The target is a lipocalin/cytosolic fatty-acid binding domain-containing protein from Verrucomicrobiota, possibly just one domain of it: MKSLPTVPKVDVPRYMGKWHEVARLPMFFQRGCVQSTAEYGLKPDGTVSVTNRCQKNGRPKQVRGTATVVDAKTNAVLEVRFNEWFSVFIPRAKKGNYFIVWLAPDYSAAAVGTPNRKCLWVLARQPALPVSTYRKIVEHCRKLGFPVEKLIVEQVQER

The starting design is a 65-residue minibinder: DDLSEEEIAKGERYMREGKKAAKAFKKKAKRARRRGESVEELLEAFRAEYKEETEDLTEFASHMI

Structure prediction before any mutation:
Amino acid sequence: MKSLPTVPKVDVPRYMGKWHEVARLPMFFQRGCVQSTAEYGLKPDGTVSVTNRCQKNGRPKQVRGTATVVDAKTNAVLEVRFNEWFSVFIPRAKKGNYFIVWLAPDYSAAAVGTPNRKCLWVLARQPALPVSTYRKIVEHCRKLGFPVEKLIVEQVQER
Amino acid sequence: DDLSEEEIAKGERYMREGKKAAKAFKKKAKRARRRGESVEELLEAFRAEYKEETEDLTEFASHMI
Repeated sequence: MKSLPTVPKVDVPRYMGKWHEVARLPMFFQRGCVQSTAEYGLKPDGTVSVTNRCQKNGRPKQVRGTATVVDAKTNAVLEVRFNEWFSVFIPRAKKGNYFIVWLAPDYSAAAVGTPNRKCLWVLARQPALPVSTYRKIVEHCRKLGFPVEKLIVEQVQER
Repeated sequence: DDLSEEEIAKGERYMREGKKAAKAFKKKAKRARRRGESVEELLEAFRAEYKEETEDLTEFASHMI
């Protein structure tokens, strides 16, 4: 399994806040989720609060966790852990499990993946992402080995 | 979602059986703490017993809902 290159540097305070998921690879735990968001906040102890939300069968769902930066040279590799029953099964990921592989210069969009290329999320500050930017992200991720043809793309039709 | 029937069935098994196993482990860990025993050793044994679940859940750990 080849290492997963990331963006060379992330300004952590600037990365914080709310992100909308505009696309993802299929995964069971998000099955049926729409309008997914992730919200990150920098805590006084230097860790990051994580709140992931979606709508599933018309009901809001939420999980909370914590992320820590594990590569201080780039700030682009984090370990995320959630306050949920499944965390008992998951050992510490000392090399990280959250890799920022693409980030717009204005921090308007990002792509996050896992080293085994089985998980990929395309994130945007707005619920929708310009097609031209989406295509740049997808091509970048394809070159990294992600199965981008399987991406589930969410459309926002409301005004 | 473009998940196979096998992937869906596995996920449903994780939700039902995994929650029960995790709950049982938490009770065991609470008893071990009261006795001054190693919770870390219990965790290692638990994860070895549930090796498949541990490997699969670790892959999705950063973006669970």

The site centers on two greasy stretches of the target, Pro26 to Phe29 and Trp85 to Pro91, with charged Arg31 and Lys118 nearby. The binder's three helices meet these surfaces, while its tail reaches strand residues such as Trp121.

Every structure here, and every gain, loss or lack of change, is a computational estimate rather than a measurement. Substitutions are always in the binder, and each design is compared with the template, the best design so far.

## Positions 22, 46 and 57

Would Ala22Met + Phe46Lys + Leu57Ile loosen the binder's grip? Yes, the predicted grip loosens, and no reliable pose emerges. The original residues, one per helix, all lie against the target's Trp85–Ile90 stretch. Lysine brings charge to that oily surface, but the three effects cannot be separated.

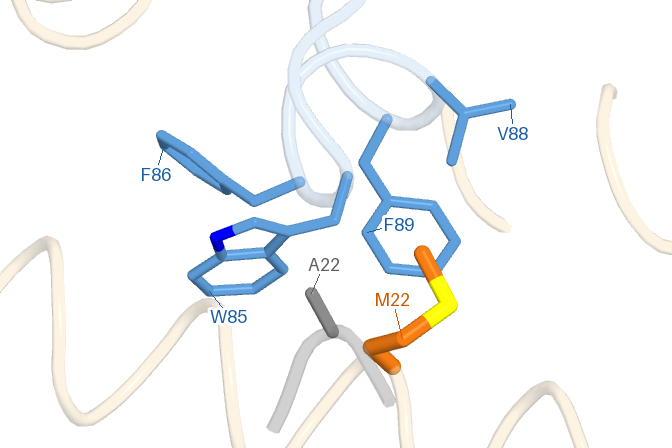
Ala22Met near target Trp85, Val88 and Phe89, with the old side chain gray, the new orange and the target blue. Each close-up shows one of several predicted models, with close polar atoms joined by dashes; the text goes by what most predictions agree on, which may be fewer bonds.

## Methionine at 54

Is Thr54Met likely to gain or lose affinity? It is predicted to lose, with its placement uncertain. In helix 3, Thr54 hydrogen-bonds to the backbone of target Phe89 and touches Pro91. Methionine lacks the hydroxyl and may be too long.

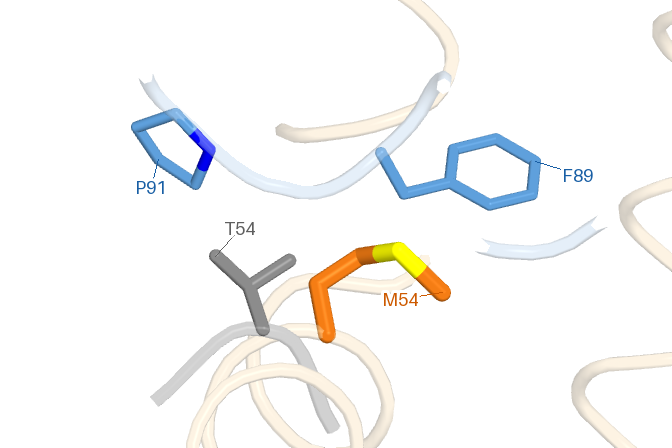
Thr54Met beside target Phe89 and Pro91.

## Isoleucine at 58

Does Thr58Ile impair binding? Yes, in the model. Either side chain touches target Ile90, but binder Thr54 loses its hydrogen bond and Glu53 leaves target Phe89. These losses along helix 3 seem to outweigh binder Phe60's new contacts with target Phe28 and Phe29.

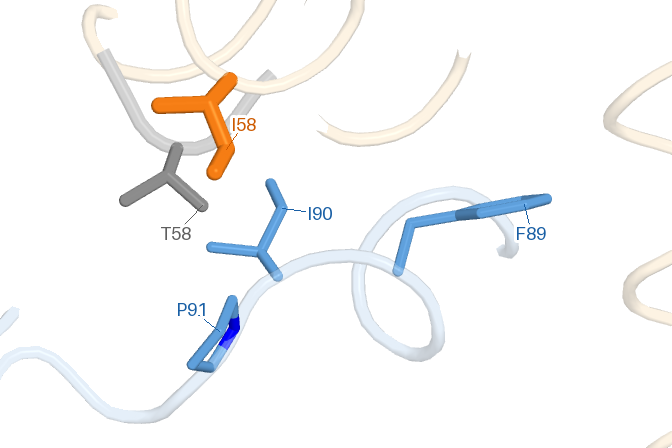
Thr58Ile with target Phe89, Ile90 and Pro91.

## Phenylalanine at 63

Would His63Phe lose grip? No, the computed grip tightens, making this the template. Both rings sit against target Trp121. Binder Ile65 gains target Gln30 while binder Leu3 loses target Met27, an exchange that does not clearly explain the improvement.

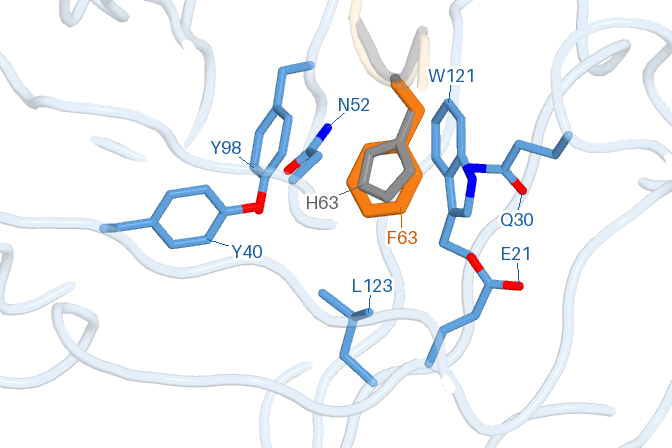
His63Phe among target Gln30, Tyr98 and Trp121.

## Alanine at 18

Which way is Gly18Ala likely to move affinity? Sharply down, by prediction, with no dependable pose. Gly18, in helix 1, only grazes target Trp85 and Phe89. Having no side chain may be what leaves room for those rings.

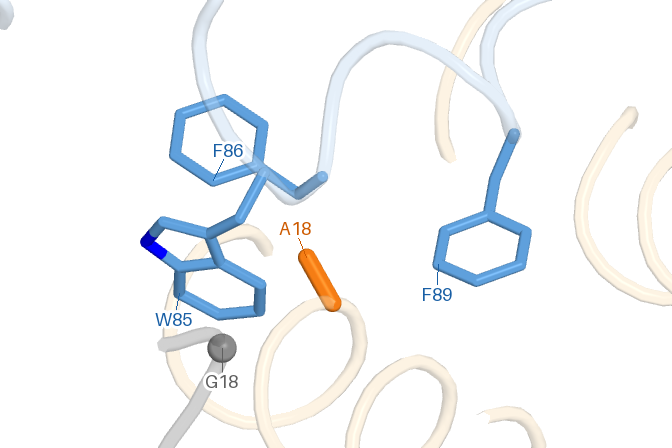
Gly18Ala near target Trp85, Phe86 and Phe89.

## Positions 25, 53 and 63

Does Phe25Ile + Glu53Leu + Phe63His impair binding? No, predicted binding improves, and this becomes the template. Binder position 25 still touches target Val88, and 53 still touches target Phe89, a ring that plausibly suits leucine better than glutamate. The restored His63 now contacts target Met27, Gly113 and Cys119 as well as Trp121, and hydrogen-bonds to Val112's backbone. The combination succeeds even though binder Thr54 loses its hydrogen bond.

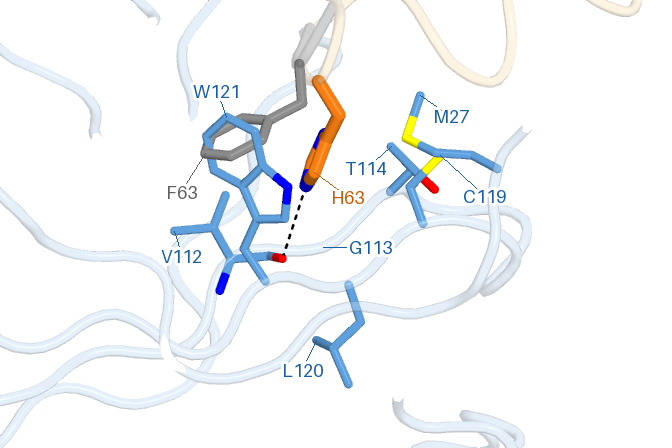
Phe63His with target Met27, Val112, Cys119 and Trp121.

## Positions 11, 57 and 59

Would Gly11Met + Leu57Phe + Glu59Asp loosen the grip? Yes, it is expected to. Locally, things look promising: Met11 rests on target Phe28, Phe57 adds target Trp85, and Asp59 keeps the salt bridge to target Lys118 while hydrogen-bonding to Asn116. However, binder Arg47 and His63 lose hydrogen bonds, and Asp1 loses its salt bridge to target Arg24. Local gains may be disturbing the wider fit.

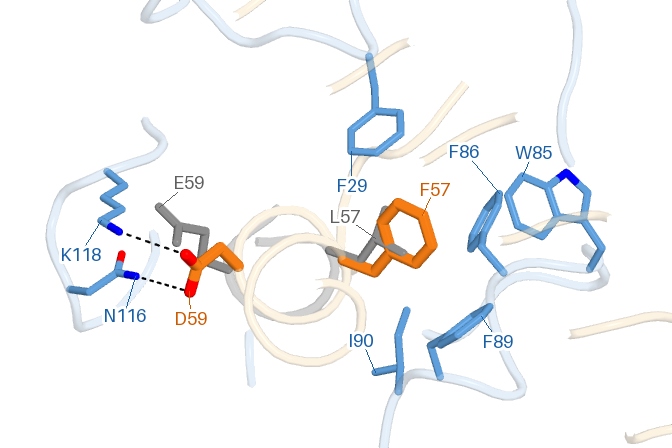
Leu57Phe and Glu59Asp with target Phe29, Trp85, Asn116 and Lys118.

## Positions 8, 11 and 46

Should Ile8Phe + Gly11Thr + Phe46Val gain or lose affinity? The prediction is a large loss, without a trustworthy pose. Ile8 lay against target Arg31, Gly11 skimmed Phe28, and binder Phe46 covered target Val88 and Phe89. Crowding along helix 1 or lost coverage at 46 could be responsible.

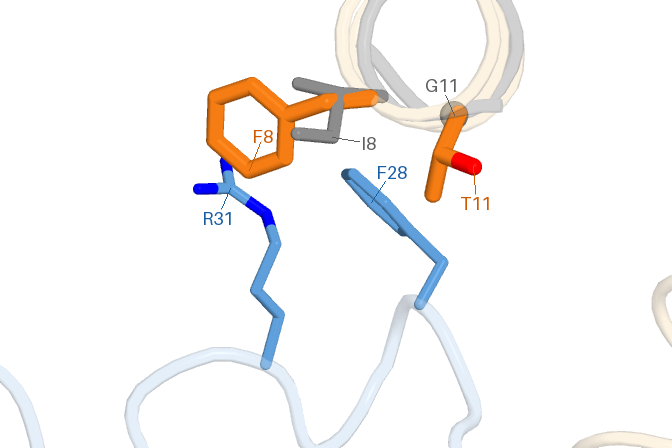
Ile8Phe and Gly11Thr near target Phe28 and Arg31, with the variant laid onto the template's pose.

## Positions 22, 57 and 59

Does Ala22Glu + Leu57Tyr + Glu59Leu impair binding? Yes, severely in the model, which finds no convincing arrangement. The changes put a charge where Ala22 met target Trp85, add a bulky polar ring at Leu57's hydrophobic site, and remove the charge partner of target Lys118. Any could contribute.

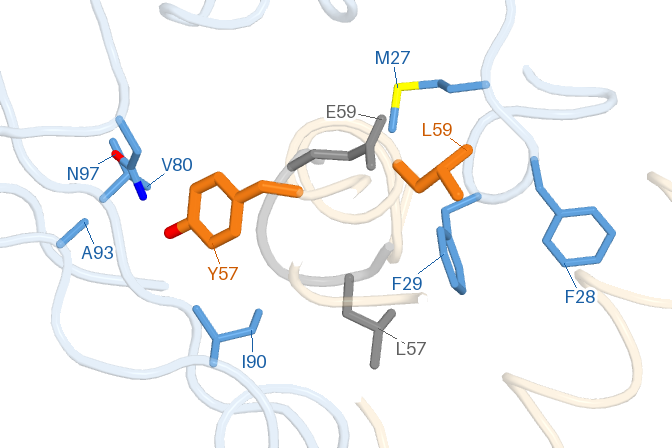
Leu57Tyr and Glu59Leu near target Phe29 and Ile90, with the variant laid onto the template's pose.

## Position 63 on this template

Would His63Phe lose grip here? Yes, this time the predicted grip loosens. Phenylalanine adds contacts with target Thr114 and Leu120 but gives up the hydrogen bond to Val112. Since the same substitution helped earlier, the value of that trade apparently depends on the rest of the binder.

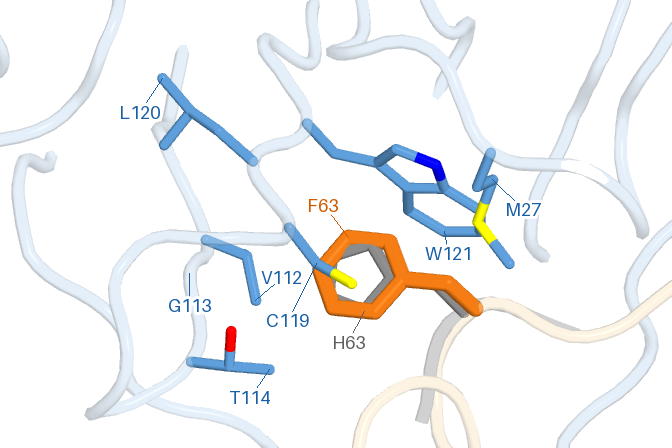
His63Phe with target Val112, Thr114, Leu120 and Trp121.

## Alanine at 62

Is Ser62Ala likely to raise or lower affinity? Computed affinity falls. Serine touches target Val80, Asn97 and Tyr98 and hydrogen-bonds to Asn97's backbone, whereas alanine merely touches Asn97. Binder His63 also loses target Val112, suggesting that serine steadies this version of the tail.

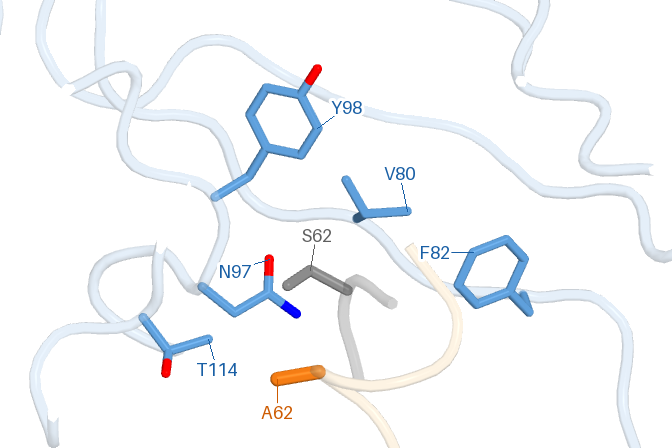
Ser62Ala with target Val80, Asn97 and Tyr98.

## Positions 3, 22 and 60

Does Leu3Met + Ala22Met + Phe60Gln impair binding? Yes, predicted binding drops steeply, and the pose is unresolved. Leu3 contacted target Pro26, Phe28 and Arg31, and Ala22 met target Trp85. Binder Phe60 covered target Met27 and Cys119, sulfur-bearing residues that probably suit a ring better than glutamine, though that change is not isolated.

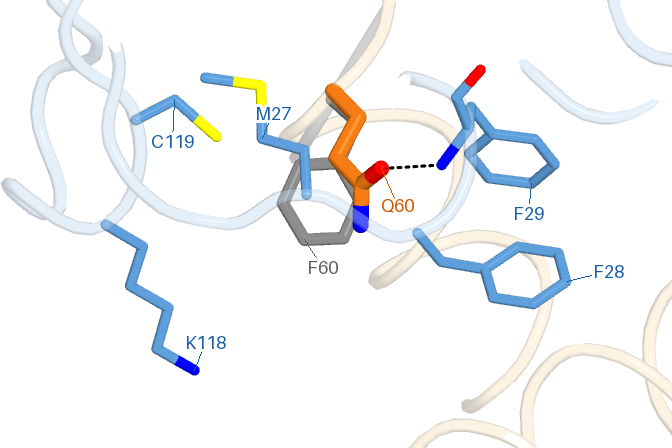
Phe60Gln near target Met27 and Cys119.

## Positions 3, 53 and 61

Would Leu3Ala + Leu53Ile + Ala61Gly loosen the grip? Yes, the modelled grip is much weaker. Ile53 keeps target Phe89, but Ala3 loses target Pro26 and Phe28, and Gly61 only brushes target Ile90. Trimming side chains probably costs packing, and glycine may also destabilize the end of helix 3.

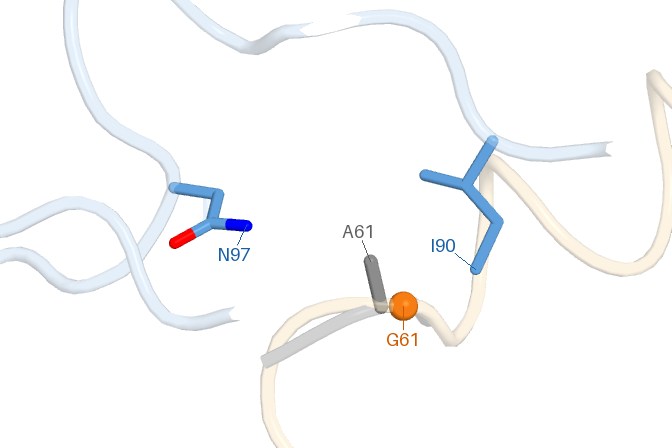
Ala61Gly beside target Ile90 and Asn97.

## Valine at 65

Should Ile65Val gain or lose affinity? It is expected to lose. The binder's terminal residue keeps target Cys54 but trades Gln30, Asn52 and Arg53 for Cys33 and Lys61. Binder His63 loses its hydrogen bond too, so the shorter side chain may reseat the tail.

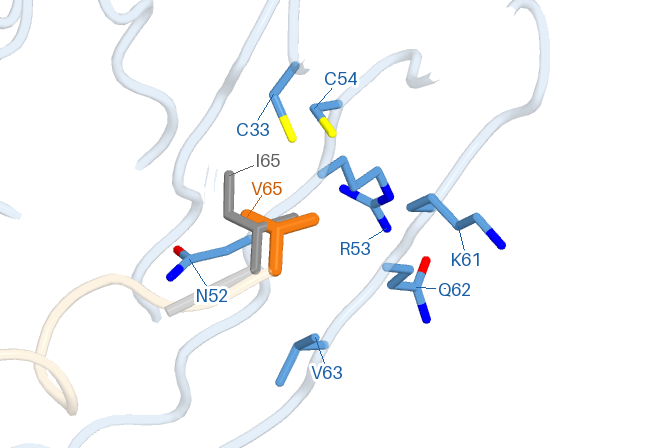
Ile65Val among target Cys33, Asn52, Cys54 and Lys61.

## Isoleucine at 57

Does Leu57Ile alone impair binding? Yes, the predicted loss is large. Leucine reaches target Phe29, Phe86, Phe89 and Ile90, whereas isoleucine meets only Trp85 and Phe89. The two are equally greasy, so shape is the likely issue: branching next to the backbone seems to prevent bridging the two hydrophobic stretches.

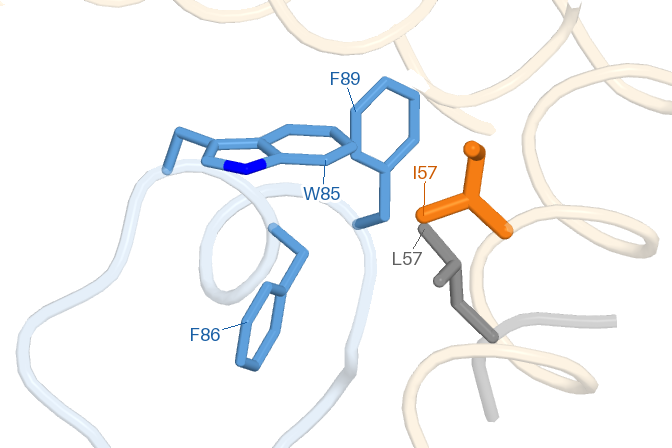
Leu57Ile with target Trp85, Phe86 and Phe89, the old binder laid onto the new pose.

## Serine at 54

Would Thr54Ser lose grip? No, the predicted grip tightens, giving a new template. Threonine had been left with only a faint touch on target Phe89 and Pro91. Serine sits against Phe89 and restores the hydrogen bond to its backbone, while binder Arg47 switches a hydrogen bond from target Phe89 to Ile90. Together with Thr54Met, this suggests a tight spot suited to a small hydroxyl-bearing residue.

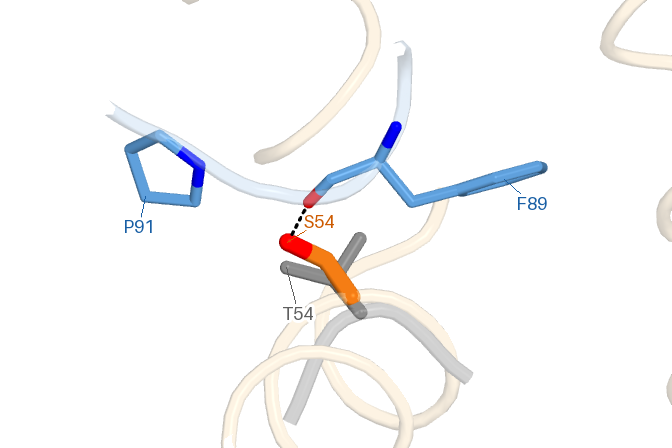
Thr54Ser beside target Phe89 and Pro91.

## Positions 46, 62 and 63

Is Phe46Leu + Ser62Ala + His63Phe likely to gain or lose affinity? It is predicted to gain, and becomes the template. Leu46 still covers target Val88 and Phe89. Ala62 forfeits its hydrogen bond but now retains target Val80, Asn97 and Tyr98. Phe63 loses the bond to target Val112, adds Met27, Thr114 and Leu120, and hydrogen-bonds through its backbone to Gln30. Each tail substitution hurt alone on the previous template, so they may cooperate, or depend on binder Leu46 or Ser54.

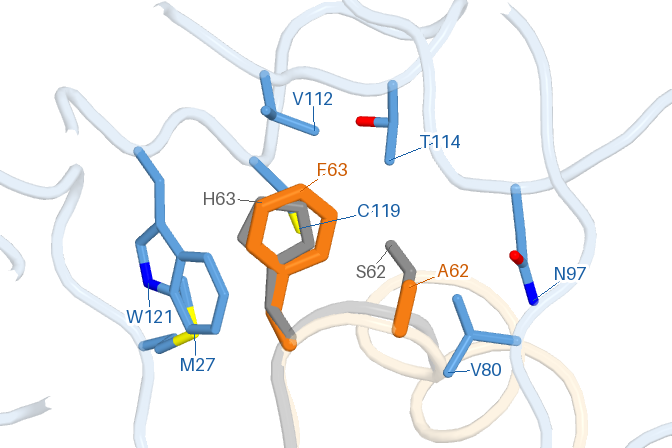
His63Phe and Ser62Ala with target Met27, Val80, Asn97 and Trp121.

## Positions 47, 61 and 62

Does Arg47Lys + Ala61Met + Ala62Gly impair binding? Yes, greatly in the model, and the binder shifts. Arg47 hydrogen-bonded to target Val88's backbone and lay against Phe89 and Pro91, but lysine finds no stable contact. Met61 moves from target Ile90 to Phe29 and Phe86, and Gly62 leaves target Val80, Asn97 and Tyr98. The blame cannot be divided among them.

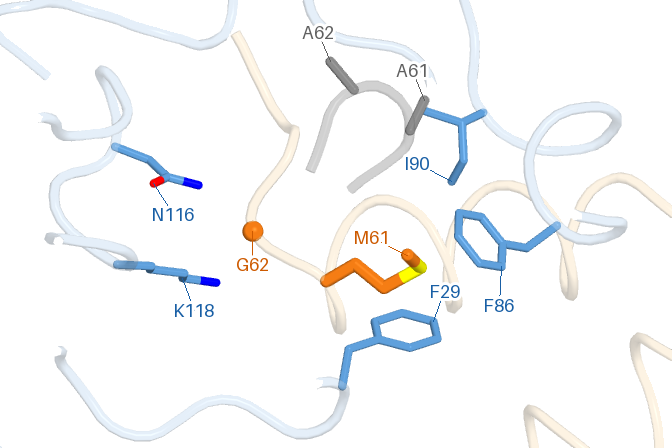
Ala62Gly and Ala61Met near target Phe29, Phe86 and Asn116, the old binder laid onto the new pose.

## What the target wants

The best design carries Phe25Ile + Phe46Leu + Glu53Leu + Thr54Ser + Ser62Ala + His63Phe: DDLSEEEIAKGERYMREGKKAAKAIKKKAKRARRRGESVEELLEALRAEYKELSEDLTEFAAFMI

It is predicted to bind far better than the starting design, with a confidently modelled interface.

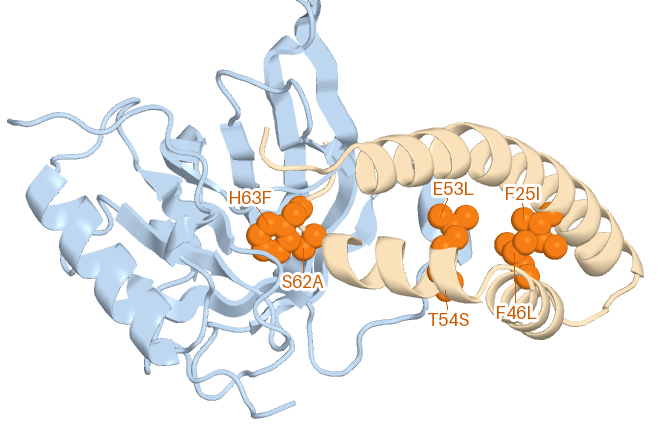
The final complex, target pale blue and binder pale orange, with side chains that differ from the start as orange spheres.

The predictions favor a close, hydrophobic fit around target Phe29 and Trp85 to Ile90. On the binder, the clearest preferences are leucine at 57, glycine at 18 and serine at 54, whose hydroxyl can reach the target's backbone. Threonine is favored over isoleucine at 58.

The binder's tail is favored with isoleucine at 65 and a ring at 63 against target Trp121. Histidine or phenylalanine at 63, and serine or alanine at 62, are choices best judged together and in context.

Evidence from combined substitutions is weaker, but supports aliphatic side chains at binder positions 3, 25, 46 and 53, alanine at 22 and 61, and Phe60. It also supports keeping Arg47 and an acidic residue at 59 opposite target Lys118.

The predictions discourage added bulk at 18 or 54, isoleucine at 57 and valine at 65. More tentatively, they warn against new charges on the greasy face and glycine at 61 or 62.